# A nanobody against a bacterial antibiotic biosynthesis monooxygenase

The surface this nanobody covers on a bacterial antibiotic biosynthesis monooxygenase is mostly helical, with exposed leucines and phenylalanines lying beside charged side chains.

Target sequence: MIYGVVSVRVKAGKLREFLELFKSNAITVRQEKGCIQYIPVVDIDVSLPIQALDKNVVTILETWESLAALRDHFATPHMAAYFKKEKDLIEGVSLKMLQEA

Starting nanobody: QVQLVETGGGLVQAGGSLRLSCAASGNTKGIIEMGWFRQAPGKQRELVAAIFLGYLPKYADSVKGRFTISRDNTKGSVYLQMNSLKPEDTAVYYCAAWDILAGGSEYNYWGRGTQVTVSS

Backbone model:
Amino acid sequence: MIYGVVSVRVKAGKLREFLELFKSNAITVRQEKGCIQYIPVVDIDVSLPIQALDKNVVTILETWESLAALRDHFATPHMAAYFKKEKDLIEGVSLKMLQEA
Amino acid sequence: QVQLVETGGGLVQAGGSLRLSCAASGNTKGIIEMGWFRQAPGKQRELVAAIFLGYLPKYADSVKGRFTISRDNTKGSVYLQMNSLKPEDTAVYYCAAWDILAGGSEYNYWGRGTQVTVSS
């Protein structure tokens, strides 16, 4: 199991457009061999003093059966198309690739 | 953009060894795979070895067990250790990188190549 946590910083005023693009592509991504989880999530304010909040960051929770499945995911035509469209909606991306400890 | 520079080619006797190095410079944030291709005169360029995310290697059948791809995480360099070399391994070896931010196509950056010549 390979886990991904992707932080996407979205341009001001582009959040709804980004989520529509992401969710549309995510339908196809979830059908890929080896995709277990692929879901956009946003912060929820639960008013804890240690909670960090960022209204312009969408977090992507990903789970893949293997690194080979993840490589195949990046090689799909729908991901190439998605990356081309997302570039005008975002300011930055960071990625954590994780495995169970 | 990304620049790739190969080193380590040369002339070696059959049964010998060489180690190729590839240094990547520039904006490398989008590189998810690096690898080695080779092209002999009159032949098509073929994949030799690649390493995905510095972790998952793959090899052409013709080099399995003889060649090893690796990444030095400290330097960001990718290496090809070539053992038990054969005259059939004679080719120009190219480093290539797959940068998903630069256009999405596999292996969208290429080095100039380094010659490997294996004599009988």

All structures and outcomes here are computed predictions, not laboratory measurements. Numbering is sequential along each chain, without an antibody scheme. Every residue named from 67 to 97 is the target's, and all others are the binder's.

At the start, the binder's Phe52, in CDR2, rests against target Leu67, Leu70, Arg71 and Phe74, while Tyr55 and Leu56 also cover Leu67. Ile32 in CDR1 joins Trp98 and Ile100 in CDR3 around Phe74. Glu33 and Glu106 both form salt bridges with Arg71. Each variant is built on and compared with the reference, the best design so far.

## Ile100Arg and Tyr107Pro

With these two CDR3 changes, the nanobody is predicted to bind more weakly. Arg100 keeps the isoleucine's contacts with target Phe74 and Phe83, reaches Val93 and pairs with Glu86, while Pro107 gives up a glancing contact with Arg71. The binder shifts, however: Leu56 and Lys58 settle against Arg71, and Trp98 leaves Arg71, Phe74 and Ala75. The new salt bridge probably cannot repay that lost packing.

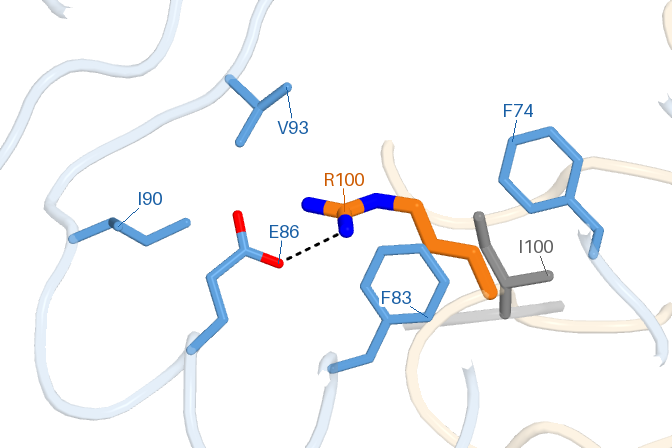
Ile100Arg with target Phe74, Phe83, Glu86 and Val93, showing the old side chain in gray, the new in orange and the target's residues in blue. Here and below, any dashes link polar atoms that lie close in one sampled model; the discussion ignores those that don't recur across predictions.

## Lys58Leu and Tyr107Phe

The predicted effect is about neutral, so the starting design remains the reference. Leu58 removes a positive charge from CDR2 near target Arg71, and Phe107 grazes that arginine as the tyrosine does. Any electrostatic relief may be offset by Tyr55 losing touch with Leu67.

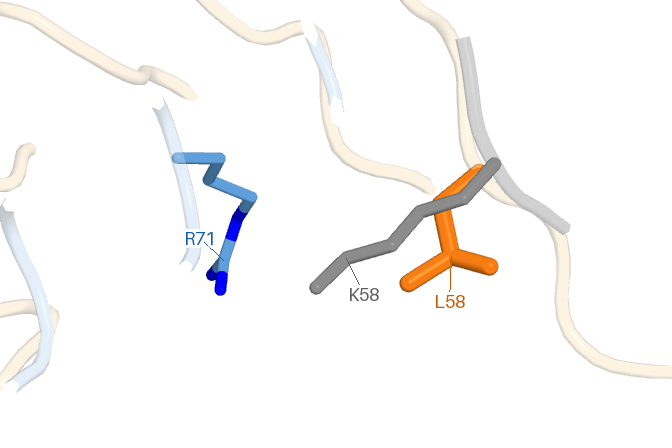
Lys58Leu beside target Arg71.

## Tyr55Leu and Leu101Tyr

This variant is predicted to bind much more tightly. Leu55 preserves the contact with target Leu67. In CDR3, where Leu101 has no steady partner, Tyr101 lies against Phe83 and Lys87 and hydrogen-bonds to Glu86. A ring tipped with a hydroxyl plausibly suits this partly greasy, partly charged patch, although the two changes are not tested separately. Both enter the reference.

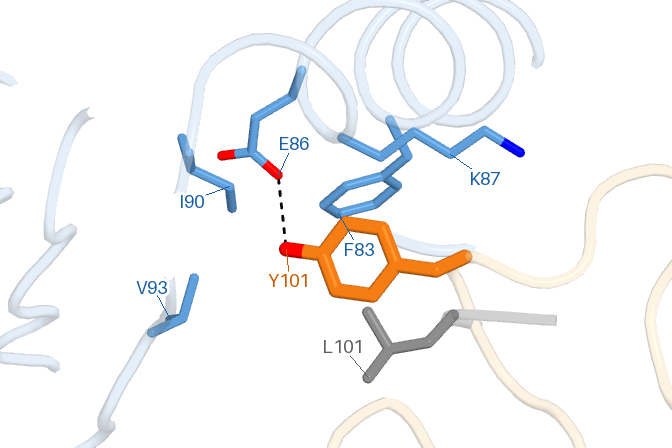
Leu101Tyr with target Phe83, Glu86 and Lys87.

## Lys58Arg and Trp98Ala

The pair is computed to be strongly unfavorable. Arg58 leaves a positive charge near target Arg71, and Ala98 loses the indole's packing against Arg71, Phe74 and Ala75. The binder moves, and both the Tyr101 hydrogen bond to Glu86 and the Glu106 salt bridge disappear. This suggests that the tryptophan helps seat CDR3.

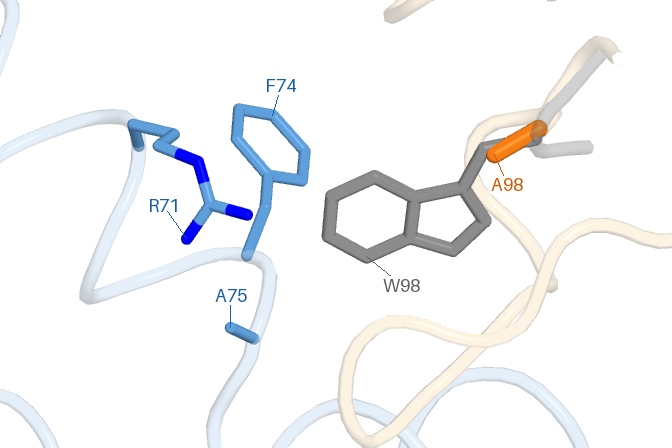
Trp98Ala with target Arg71, Phe74 and Ala75.

## Phe52Tyr, Leu53Ile, Tyr101Ala and Tyr107Asp

The predicted effect is strongly negative. The binder can no longer be placed reliably, so there are no new contacts to read. In the reference, Leu53 and Tyr107 only skim the target, whereas Phe52 and Tyr101 pack against it. Altering both of those rings may be too much, but no single change can be blamed.

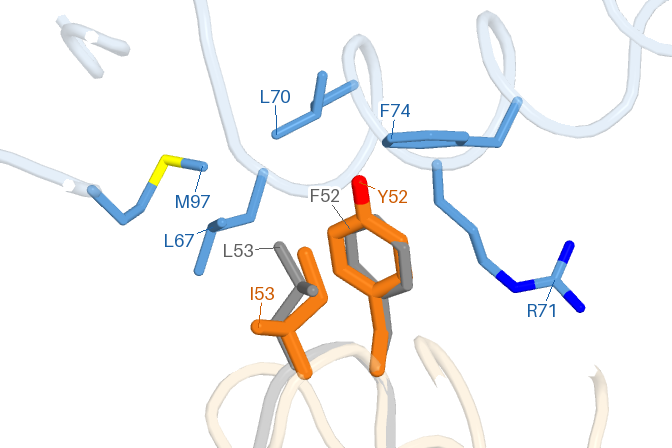
Phe52Tyr and Leu53Ile, laid onto the reference pose, with target Leu67, Leu70, Arg71, Phe74 and Met97.

## Ile100Val and Tyr101Leu

This variant is predicted to bind more weakly. Val100, one carbon smaller, still meets target Phe74 and Phe83. Leu101 keeps Phe83 but loses Lys87 and the hydrogen bond to Glu86, suggesting that a purely hydrophobic side chain satisfies only part of this patch.

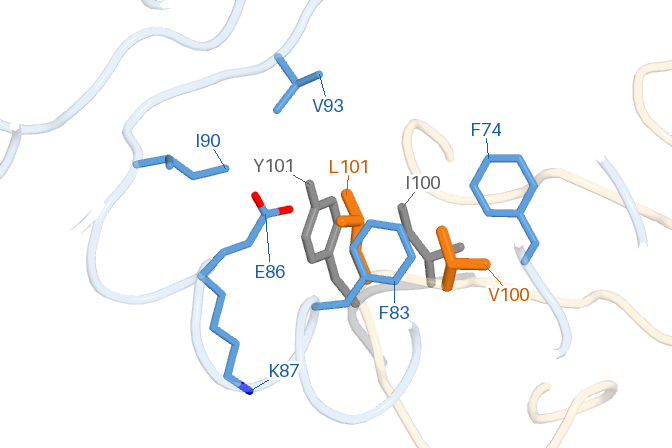
Ile100Val and Tyr101Leu with target Phe74, Phe83, Glu86 and Lys87.

## Phe52Trp, Leu56Phe, Ile100Leu and Glu106Asp

Together these are computed to be strongly unfavorable. Trp52 and Leu100 keep their predecessors' partners, while Phe56 holds target Leu67 but loses Ala68. The shorter Asp106 no longer pairs with Arg71, and Ser105 gains a contact with Ala75. Bulkier CDR2 rings may fit poorly against the helix, but the contacts do not single out a cause.

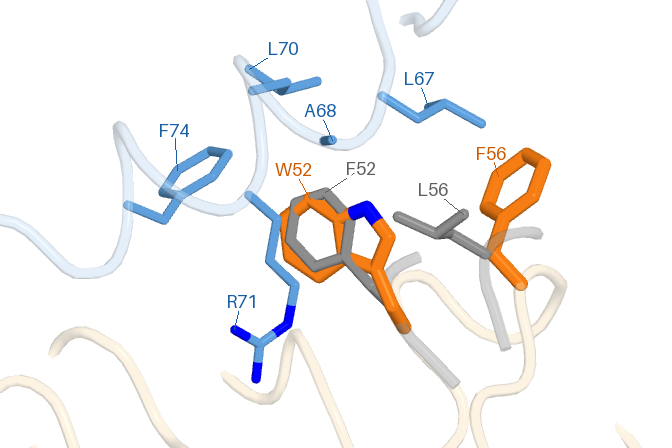
Phe52Trp and Leu56Phe with target Leu67, Ala68, Leu70, Arg71 and Phe74.

## Pro57Thr and Glu106Ser

The predicted effect is positive, and both changes join the reference. Neither new side chain steadily touches the target, and the Glu106 salt bridge to Arg71 is gone. Instead, Ser105 packs against target Ala75 and hydrogen-bonds to its backbone, while Lys58 no longer sits near the like charge of Arg71. The benefit seems indirect, perhaps arising from how the two loops settle.

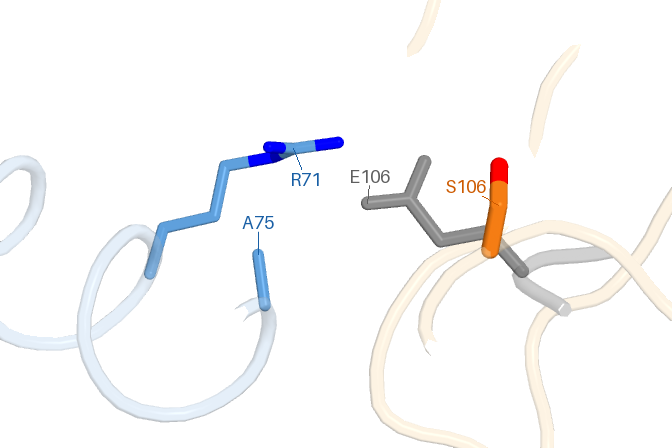
Glu106Ser with target Arg71 and Ala75.

## Phe52Tyr and Tyr101Lys

The nanobody is now predicted to bind much more weakly. No dependable bound arrangement emerges, so any explanation is tentative. Tyr52 adds a hydroxyl where phenylalanine fits against target Leu70, Arg71 and Phe74. Lys101 replaces the ring on Phe83 with a flexible chain whose charge could attract Glu86 but also repel Lys87.

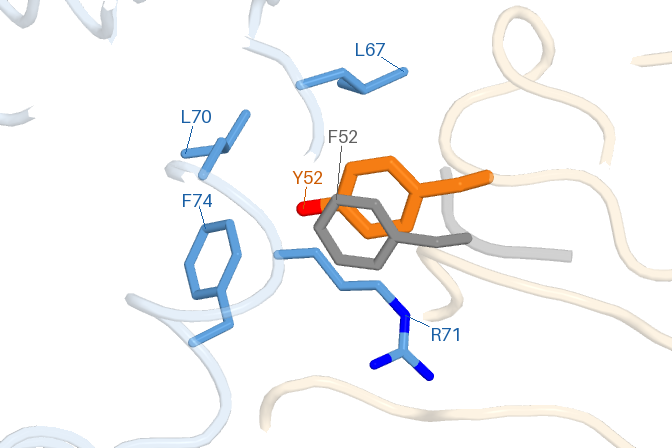
Phe52Tyr with target Leu67, Leu70, Arg71 and Phe74.

## Thr57Pro, Lys58Asn, Tyr101Leu and Ser105Gly

This set is computed to be strongly unfavorable. Positions 57 and 58 have no lasting target contact before or after. Leu101 lets go of Phe83, Glu86 and Lys87, and Gly105 loses both the packing and the hydrogen bond at Ala75. Phe52 picks up Leu67, apparently too little to compensate for loosening CDR3.

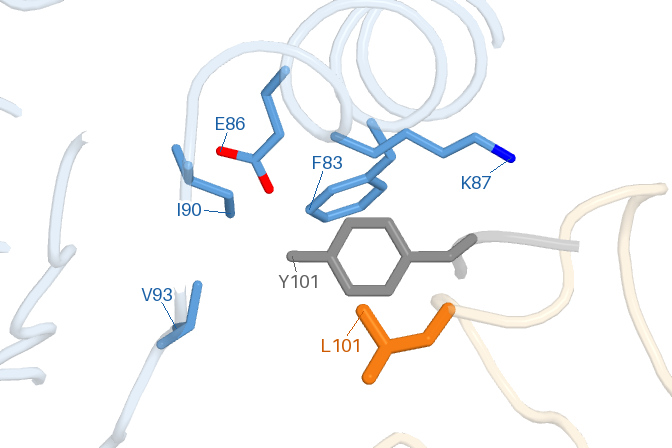
Tyr101Leu with target Phe83, Glu86 and Lys87.

## Thr28Ile, Leu53Tyr, Ile100Val and Ser105Thr

This variant is predicted to bind more tightly and becomes the reference. Where Leu53 only brushes target Leu67 and Leu70, Tyr53 packs against Leu70 and Phe74 and extends to Leu95 and Met97 on a strand. Val100 retains Phe74 and Phe83, Thr105 keeps Ala75 without the hydrogen bond, and position 28 in CDR1 stays out of contact. Wider hydrophobic coverage is a plausible explanation, though the gain belongs to all four changes together.

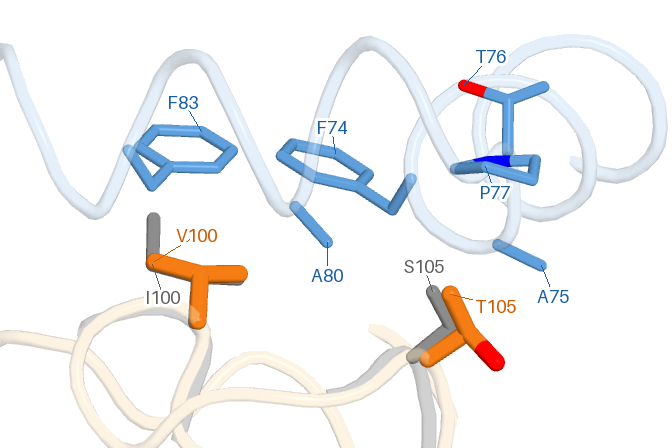
Ser105Thr and Ile100Val with target Phe74, Ala75, Pro77 and Phe83.

## Tyr101Phe and Thr105Ala

The predicted effect is strongly negative. Phe101 still meets target Phe83, but it has no hydroxyl for Glu86, and the tyrosine's packing and backbone hydrogen bond with Lys87 vanish too. Ala105 falls out of contact with Ala75. A ring alone seems insufficient at 101, though the smaller residue at 105 may share the cost.

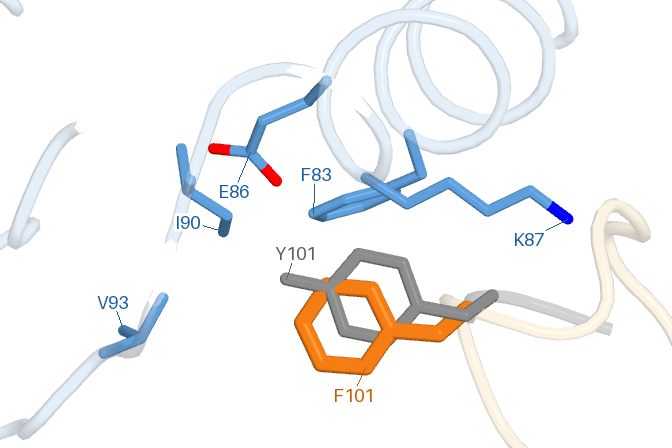
Tyr101Phe with target Phe83, Glu86 and Lys87.

## Leu55Gln and Tyr101Asn

With these changes the binder is predicted to bind much more weakly. Gln55 still lies on target Leu67, though an amide is a less natural partner for leucine. Asn101 merely grazes Lys87 and loses Phe83 and Glu86. It can form hydrogen bonds, but probably lacks the reach and flat surface needed here.

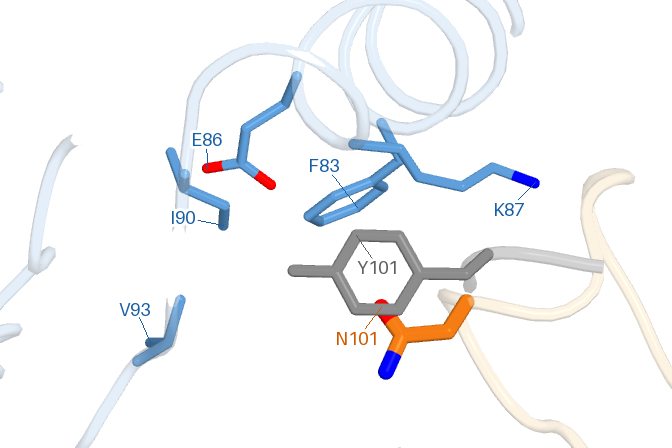
Tyr101Asn with target Phe83, Glu86 and Lys87.

## Phe52Leu, Leu55Ile, Leu56Ile and Thr105Pro

The combination is computed to be strongly unfavorable. Leu52 retains only target Arg71, Ile55 scarcely reaches Leu67, Ile56 loses Ala68 and Pro105 leaves Ala75. Tyr53 trades Phe74 and Leu95 for packing on Leu67 and hydrogen bonds to the backbone of Leu67 and Arg71, while Tyr101 loses its bond to Glu86. The new side chains are all nonpolar, so shape appears to matter as well as greasiness.

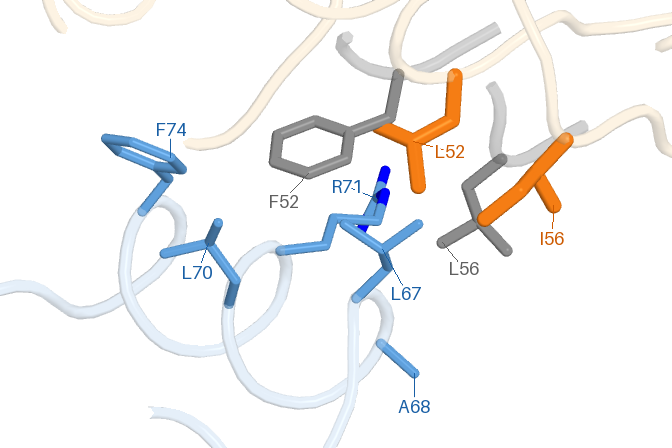
Phe52Leu and Leu56Ile with target Leu67, Ala68, Leu70, Arg71 and Phe74.

## Phe52Leu and Tyr53Leu

The predicted effect is negative and large. Leu52 loses target Leu70 and Phe74, keeping Arg71, and Leu53 holds only Leu70. Neither now covers Phe74 or the strand, which suggests that two leucines cannot fill the space of the neighboring rings.

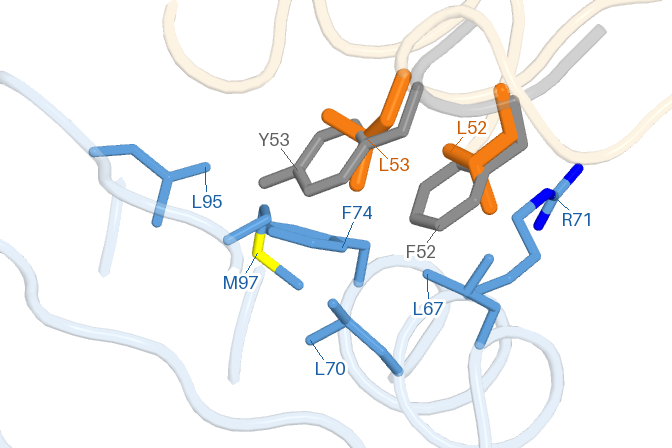
Phe52Leu and Tyr53Leu with target Leu70, Arg71, Phe74, Leu95 and Met97.

## Glu33Ser and Leu55Phe

This variant is predicted to bind much more weakly, and its position on the target is uncertain. Ser33 removes the CDR1 carboxylate that pairs with target Arg71, the only such partner in the reference. Phe55 brings a larger side chain to the Leu67 contact. An unpaired arginine, crowding or both could be responsible.

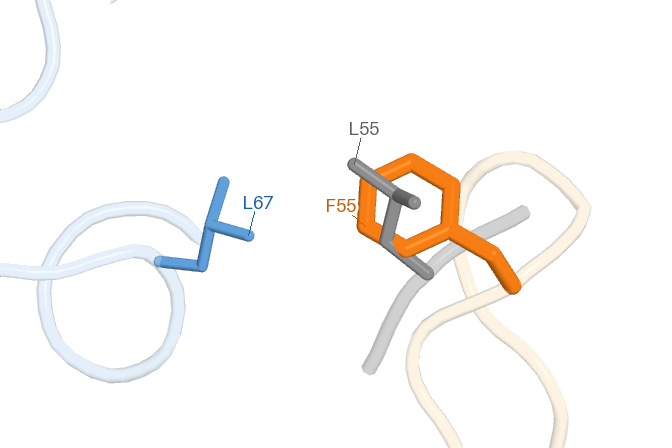
Leu55Phe beside target Leu67.

## The resulting design and what the target favors

The best design is the variant that adds Thr28Ile, Leu53Tyr, Ile100Val and Ser105Thr to the earlier Tyr55Leu, Leu101Tyr, Pro57Thr and Glu106Ser. It is predicted to bind much more tightly than the start, with a confidently modelled interface.

Final sequence: QVQLVETGGGLVQAGGSLRLSCAASGNIKGIIEMGWFRQAPGKQRELVAAIFYGLLTKYADSVKGRFTISRDNTKGSVYLQMNSLKPEDTAVYYCAAWDVYAGGTSYNYWGRGTQVTVSS

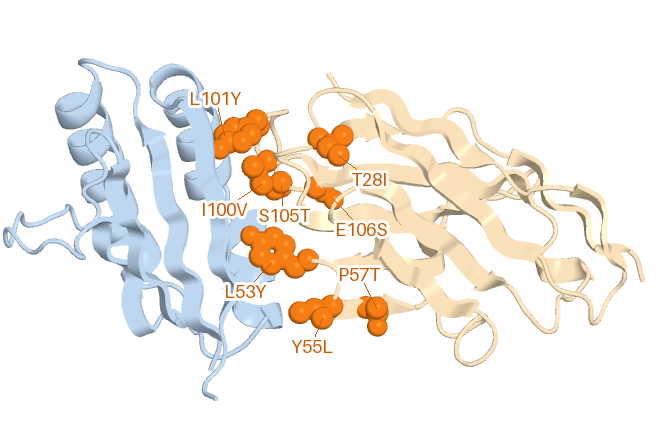
The final complex, with the target pale blue, the binder pale orange and side chains that differ from the start as orange spheres.

The predictions favor a hydrophobic cluster around target Phe74, formed by the aromatic Phe52, Tyr53 and Trp98 together with Ile32 and a valine or isoleucine at 100. Leucines at 55 and 56 cover Leu67, and a serine or threonine at 105 meets Ala75. At 101 they favor tyrosine, which offers Phe83 a ring and Glu86 a hydroxyl while also contacting Lys87. Target Arg71 appears to want an acidic partner at 33, whereas the one at 106 is dispensable.

Because the changes always come in groups, these preferences remain inferences. The predictions argue against replacing Phe52 or Tyr101, even with close relatives, against shrinking Tyr53 or Trp98, and against gaining a salt bridge at the expense of the central packing.